# A nanobody on the helical face of Pcc1

The surface this nanobody covers on the archaeal transcription factor Pcc1 is formed mainly by two helices and a neighboring loop. Leucine and isoleucine side chains make much of it nonpolar, with serine, lysine and arginine around them.

Target sequence: MNSTVEIDAENPGELQKILEPSLSSDNTVQYELNAGKEKIKIKVDTEGLGPLRGCTDTVFRLATLAKKLC

Starting nanobody: QVQLVESGGGLVQAGGSLRLSCAASGSNFSKHILGWYRQAPGKQRELVAAISPYGRTDYADSVKGRFTLSRDNAKNTVYLQMNSLKPEDTAVYYCNVMTINDYWGQGTQVTVSS

Here is the predicted structure of the unmutated complex.
């Protein structure tokens, strides 16, 4: 099951470079980052709703910090 | 396998300076966001400063102009220069690699006496 977070960004490529190392996929979670023209899309894929909630919350926390560092 | 070792804490009088270091081993963090958090007794842990892999920094309002964060990617190390210290800066300072796994050190005590 999955969620998709879309974040508006003035420089989506820079935001992706900062975020991508922080969002490493493993056996339990898959992350997929795609920079568009004015936004970045982050897909989170997990087995189960509990892990999906936890991993998606972490995406928001890291993205909030990463935007401040652009 | 990943270890973060903080150093440079101690007791200092108000107005003084300290330089904290955090050496990382077990992985290379040159592409990661690095930072420092602090926790005073009875308070929640708060972000003090963060630095991107490319040198951009963000500081808590309470430390802006007094603290400077830098990184040495070749040494896998992050530094926090703390100037004009105040008693309110008294806390345990923790180094952090900001990933979904969140790696933390054991912390270093900073005590600022009036």
């Amino acid at each position: 099951m999955n969620s998709t977070v879309e974040i508006d960004a003035e420089n989506p490529g820079e935001l992706q470079k900062i975020l991508e190392p922080s969002l490493s996929s493993d056996n339990t979670v898959q992350y997929e980052l795609n920079a568009g023209k004015e936004k970045i899309k982050i897909k989170v894929d997990t087995e189960g709703l509990g892990p999906l909630r936890g991993c998606t919350d972490t995406v928001f926390r890291l993205a909030t910090l990463a935007k401040k560092l652009c | 396998q990943v270890q973060l070792v903080e150093s440079g804490g101690g007791l200092v009088q108000a107005g003084g300076s300290l330089r904290l270091s955090c050496a990382a081993s077990g992985s290379n963090f040159s592409k990661h966001i690095l930072g420092w958090y602090r926790q005073a007794p009875g308070k929640q842990r708060e972000l003090v400063a963060a630095i991107s892999p490319y040198g951009r920094t963000d500081y808590a309002d309470s430390v802006k102009g007094r603290f400077t964060l830098s990184r040495d990617n070749a040494k896998n190390t992050v530094y926090l220069q703390m100037n004009s210290l105040k008693p309110e800066d008294t806390a345990v300072y923790y180094c952090n690699v900001m990933t979904i796994n969140d790696y933390w050190g054991q912390g270093t005590q900073v005590t600022v006496s009036s």

Structures and binding effects alike are computed, not measured, and may be mistaken. Numbering runs sequentially along each chain, without an antibody scheme.

At the start, the binder's CDR1 loop lies over target Ile18 and Pro21, CDR2 reaches Lys68 and Leu69, and CDR3 runs past Ser22 toward Thr58 and Arg61. Each mutant is compared with the baseline, the best design so far. Swapped residues always belong to the binder, and the residues they touch belong to the target.

## CDR1 and CDR3 around Pro21 and Ser22

The first mutant is H32E+T99D. His32 in CDR1 rests on Pro21 and hydrogen-bonds to its backbone, while Thr99 in CDR3 lies against Ser22. The pair ranks far worse, and no reliable pose emerges. Two new carboxylates near this uncharged stretch may be costly to shield from water, but the mutant cannot apportion blame.

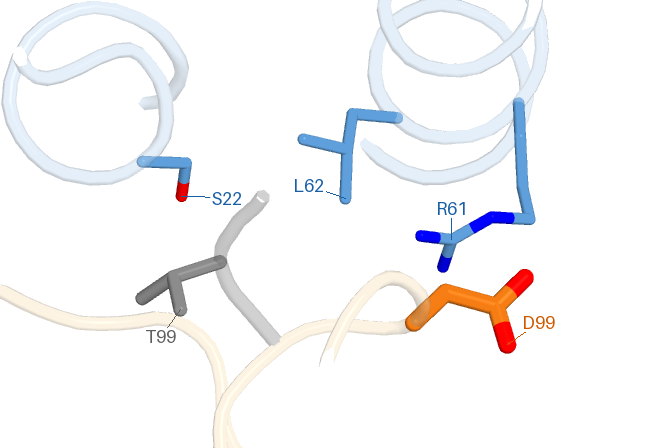
T99D, overlaid on the earlier pose near target Ser22, Arg61 and Leu62, with the old side chain gray, the new one orange and target residues blue. The close-ups each come from a single predicted structure, whose polar contacts are dashed; a bond that most other predictions lack is treated as absent in the text.

I33P alters a CDR1 residue that spans both helices, touching Ile18, Ala66 and Leu69. It ranks worse. Proline keeps Ile18 and Leu69 but misses Ala66, and nearby contacts shuffle, with binder Ala50 leaving target Leu65. The short, rigid ring probably fills this nonpolar space less well.

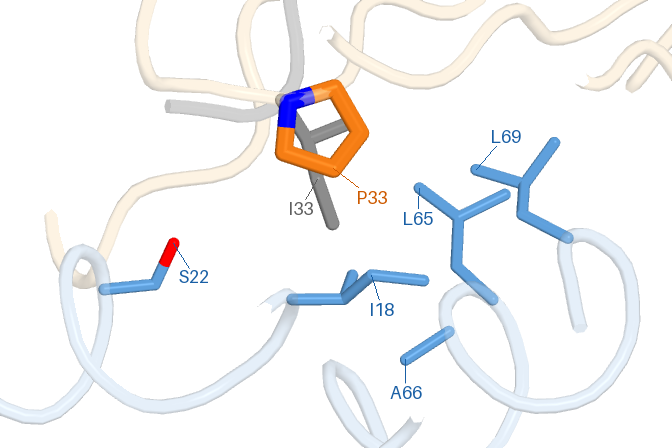
I33P with target Ile18, Ala66 and Leu69.

T99D on its own again replaces the threonine beside Ser22. This mutant ranks better and becomes the baseline. Asp99 only grazes the target, while binder His32 gains Ser22 and binder Met98 gains Leu62, so the benefit may be indirect. The earlier collapse now points to H32E, alone or in combination.

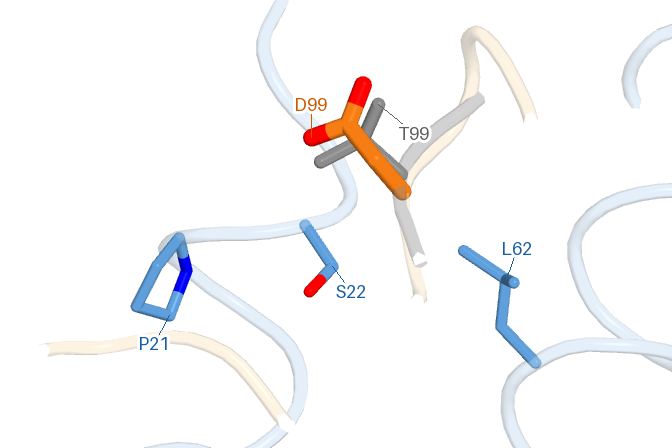
T99D with target Pro21, Ser22 and Leu62.

## The CDR3 tip and the CDR2 flank

D58E+I100V changes two separate sites. Asp58 in CDR2 leans on Lys68; Ile100 in CDR3 pairs its backbone with that of Ser22 and touches target Tyr31 and Thr58. Together the swaps rank better, and both are kept. Glu58 stays on Lys68, and Val100 preserves the old contacts while adding Leu23. Valine may sit more snugly, or the longer glutamate may better complement the lysine; their shares are unknown.

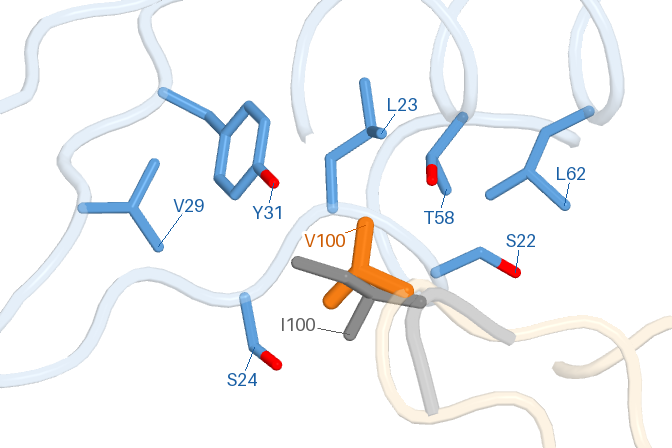
I100V with target Ser22, Leu23, Tyr31 and Thr58.

In V100T+N101D, one swap replaces that valine, with its Ser22 backbone bond and its packing on Leu23, Tyr31 and Thr58. The other replaces an asparagine that merely brushes Ser24. The result ranks far worse. Neither new residue holds a stable contact, and the salt bridge from binder Asp102 to target Arg61 disappears. Threonine has valine's shape but puts a hydroxyl in a largely nonpolar site, a plausible cause, although the added charge may contribute.

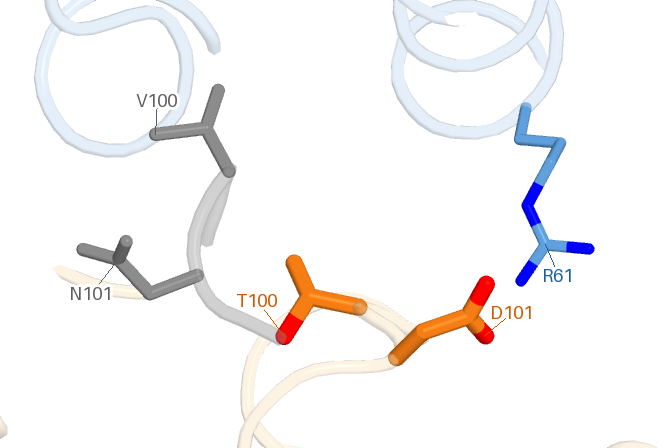
V100T+N101D near target Arg61, with the old binder overlaid on the new pose.

S52A+D99E involves Ser52 in CDR2, which touches Leu69, and Asp99, which in this baseline rests on Ser22. Modest as the swaps look, they rank far worse. Both contacts survive and Glu99 adds a hydrogen bond to Ser24, though binder Tyr54 loses target Ile18. The contacts do not readily explain so large a drop.

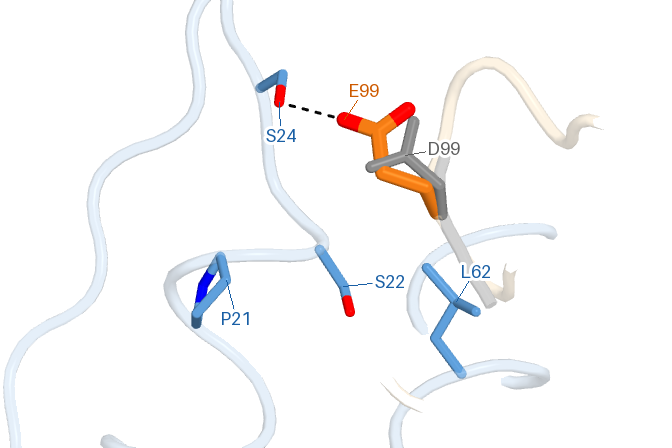
D99E with target Pro21, Ser22 and Ser24.

M98H+V100I modifies two CDR3 residues whose backbones bond to Ser22. Met98 also covers Leu62 and Leu65, and Val100 covers Leu23, Tyr31 and Thr58. The ranking is essentially unchanged, so the baseline stands. His98 retains methionine's contacts and bonds to the Leu62 backbone; Ile100 loses Leu23 but bonds to the Arg61 backbone. Both positions seem to allow some variety while the Ser22 bonds hold, though opposing effects could be cancelling.

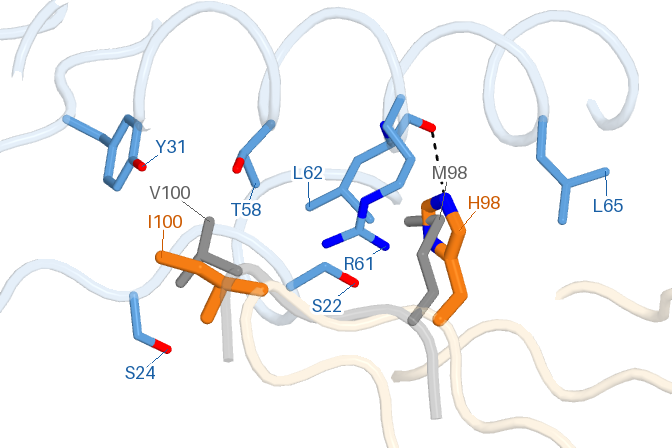
M98H+V100I with target Ser22, Tyr31, Thr58, Leu62 and Leu65.

## The Pro21 edge and the Leu69 patch

H32R returns to the histidine that packs against Pro21 and bonds to its backbone. Arginine ranks worse. It reproduces both interactions, so the contacts offer no clear explanation. A compact ring may simply suit this edge better than a long, flexible, charged chain.

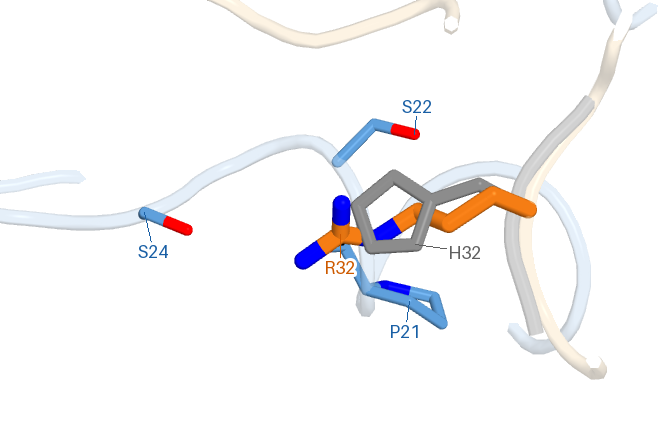
H32R with target Pro21, Ser22 and Ser24.

With S52R, the serine against Leu69 becomes an arginine. The mutant ranks far worse. Arg52 still touches Leu69 and bonds to the Lys68 backbone, but the nanobody adopts a different pose. The original arrangement probably cannot accommodate this bulk and charge.

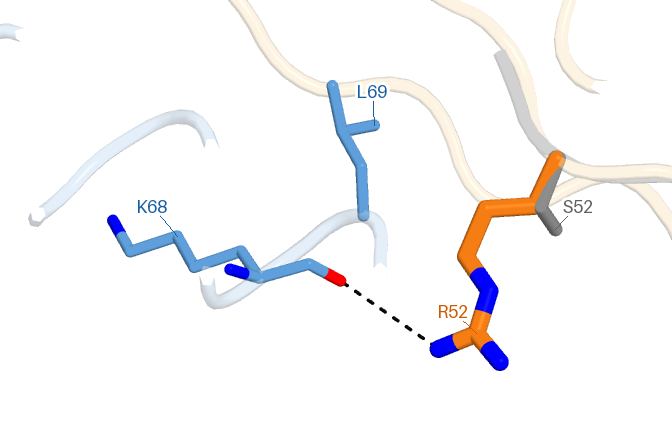
S52R near target Lys68 and Leu69, with the old binder overlaid on the new pose.

H32Y+D102E replaces the histidine on Pro21 and lengthens the CDR3 aspartate that forms a salt bridge with Arg61. This combination ranks worse. Glu102 maintains the bridge, whereas Tyr32 touches Pro21 without the hydrogen bond, and binder Tyr54 slips off target Lys17. The missing bond is a reasonable suspect, though the swaps are not separated.

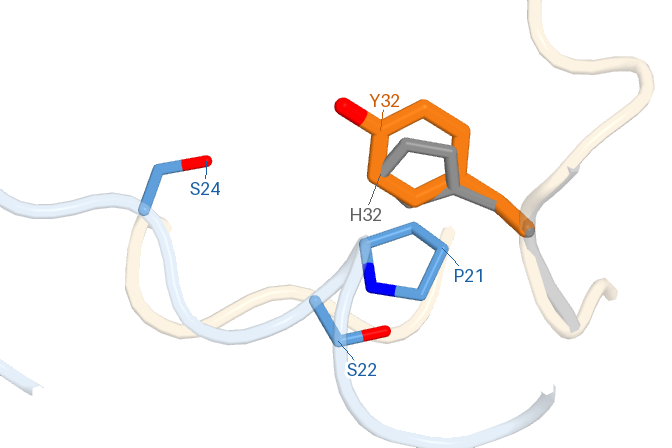
H32Y with target Pro21, Ser22 and Ser24.

A50R+V100I enlarges both Ala50, a CDR2 residue facing Leu65, and the valine over Leu23, Tyr31 and Thr58. It ranks far worse than the baseline. Arg50 bonds to the Leu65 backbone and touches Leu65 and Leu69, while Ile100 again misses Leu23. Since isoleucine is tolerated alongside M98H, suspicion falls on the arginine, whose charge now lies against leucines.

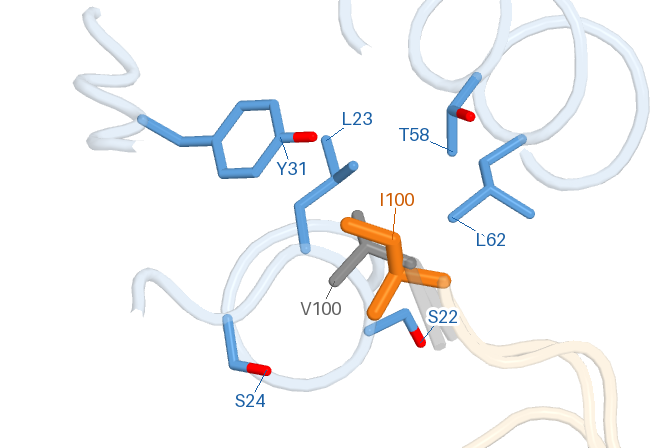
V100I with target Ser22, Leu23, Tyr31 and Thr58.

R56Y+D99M removes two charges. Arg56 in CDR2 lies along Leu69 and hydrogen-bonds to the Cys70 backbone, and Asp99 sits on Ser22. Here the mutant ranks far worse. Tyr56 packs on Leu69 and Cys70 without that bond, Met99 stays on Ser22, and binder Met98 loses target Leu62. These peripheral sites may prefer side chains that interact well with water.

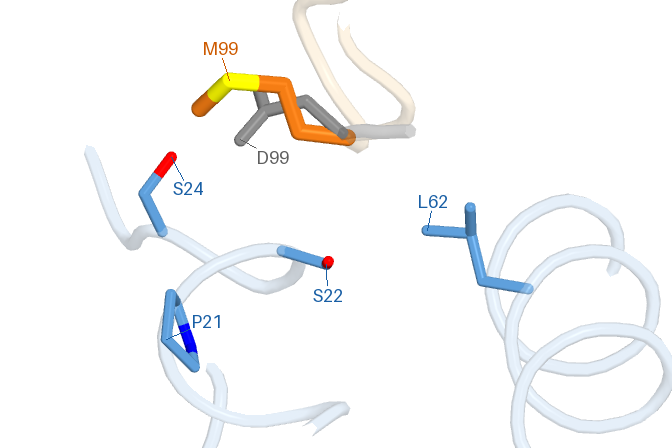
D99M with target Pro21, Ser22 and Ser24.

H32K+D99K puts lysines in place of the histidine on Pro21 and the aspartate on Ser22. The pair ranks far worse and yields no dependable pose. Added positive charge could be unwelcome on a face that already carries Lys17 and Arg61, but there are no trustworthy contacts to confirm this.

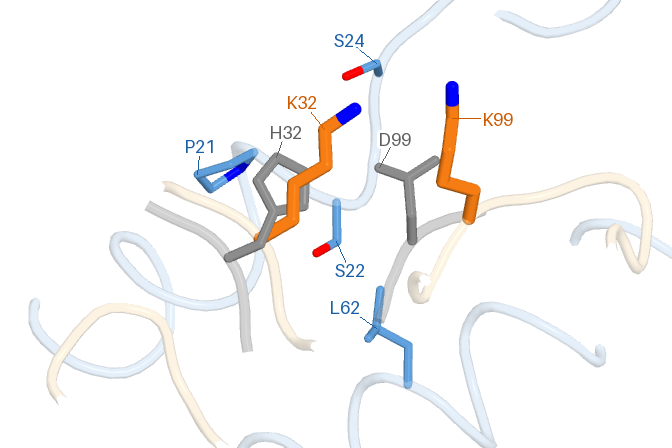
H32K+D99K with target Pro21, Ser22 and Ser24.

I33Y+A50R acts on the middle of the interface, where Ile33 meets Ile18, Ala66 and Leu69, and Ala50 meets Leu65. This mutant, too, ranks far worse. No pose can be assigned with confidence. Crowding by two larger side chains is a likely cause, and because A50R appears in another poor pair, tyrosine's own effect remains uncertain.

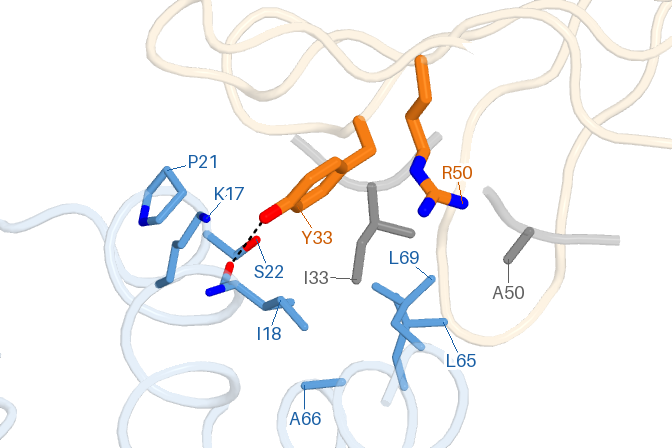
I33Y+A50R with target Ile18, Leu65, Ala66 and Leu69.

## Along the helix from Arg61 to Cys70

M98E+D102G changes both ends of CDR3. Met98 covers Leu62 and Leu65 and bonds through its backbone to Ser22, while Asp102 supplies the salt bridge to Arg61. The mutant ranks better and takes over as the baseline. Gly102 makes no lasting contact, but Glu98 assumes the salt bridge and keeps methionine's contacts. Binder Tyr37, in the framework, now hydrogen-bonds to Arg61, and binder Asp99 and Val100 engage target Ser24. Glutamate plausibly does two jobs, its methylenes lying on the leucines and its carboxylate meeting the arginine, although neither swap is tested alone.

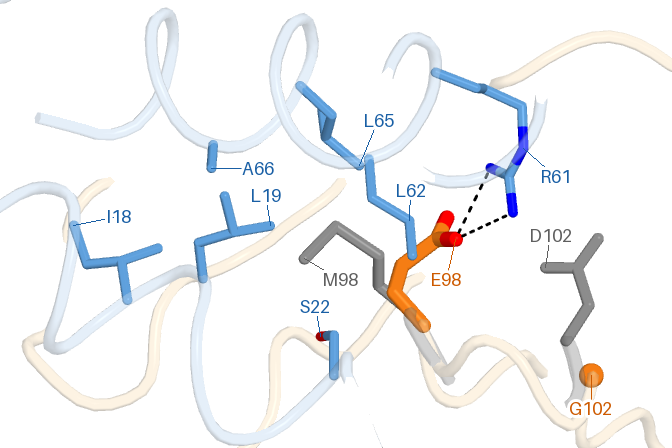
M98E+D102G with target Ser22, Arg61, Leu62 and Leu65.

S52D introduces an acid at the serine that touches Leu69. It ranks far worse. Asp52 scarcely reaches Ile18 and Leu69, binder Ile33 loses target Ile18 and Ala66, and binder Tyr54 loses Lys17, despite a new salt bridge from binder Arg56 to target Glu14. As with arginine at this position, a charge beside the nonpolar patch appears to disturb the surrounding fit.

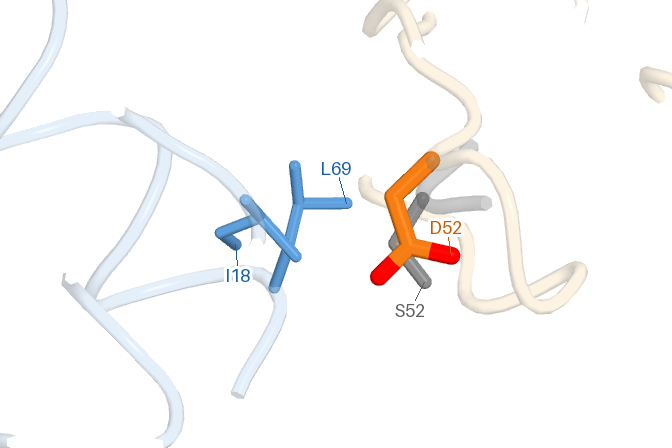
S52D with target Ile18 and Leu69.

R56L replaces an arginine whose contact in this baseline is with Leu69. Leucine ranks worse. It touches both Leu69 and Cys70, but binder Tyr54 loses target Lys17. As with tyrosine here, extra nonpolar contact seems a poor substitute for a long polar side chain at the rim.

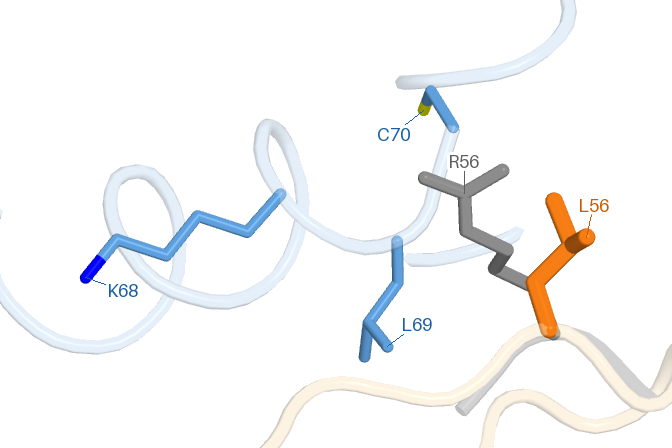
R56L with target Lys68, Leu69 and Cys70.

## The whole interface

The best design overall carries D58E+M98E+T99D+I100V+D102G. It ranks far better than the starting nanobody, and its interface is predicted with confidence.

Final nanobody: QVQLVESGGGLVQAGGSLRLSCAASGSNFSKHILGWYRQAPGKQRELVAAISPYGRTEYADSVKGRFTLSRDNAKNTVYLQMNSLKPEDTAVYYCNVEDVNGYWGQGTQVTVSS

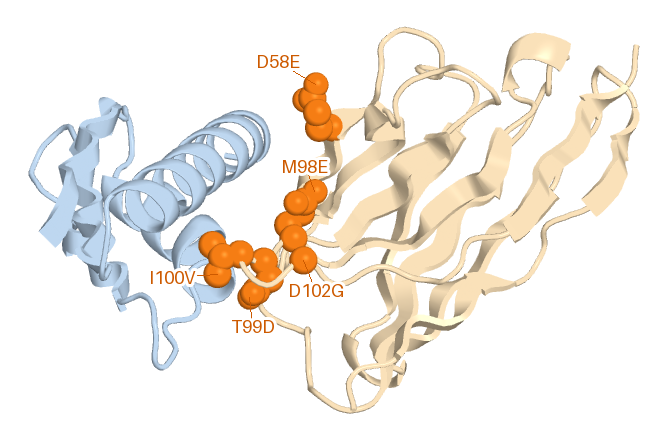
The final complex, with the target pale blue, the binder pale orange and the side chains that differ from the start as orange spheres.

On the target's nonpolar patch of Ile18, Leu65, Ala66 and Leu69, the predictions favor the binder's original residues: aliphatic Ile33, small Ala50 and small, neutral Ser52. At the edges they favor binder His32 on target Pro21 and binder Arg56 along target Leu69. Binder Tyr54, never varied, covers target Lys17 and Ile18, and binder Glu58 lies on target Lys68.

In CDR3, the favored arrangement has the backbones of binder positions 98 and 100 bonded to target Ser22, a short acid at 99, and a branched nonpolar side chain at 100 against target Tyr31 and Thr58. Target Arg61 is best served by an acidic partner, with Glu98 plus Gly102 ranking above Met98 plus Asp102.

The predictions discourage proline at binder position 33, charge at 52 and leucine at 56. Less certainly, because the evidence comes from paired swaps, they also discourage bulk at 33 and 50 and a polar side chain at 100. An added hydrogen bond or salt bridge is no assurance of stronger predicted binding, especially when the packing around it shifts.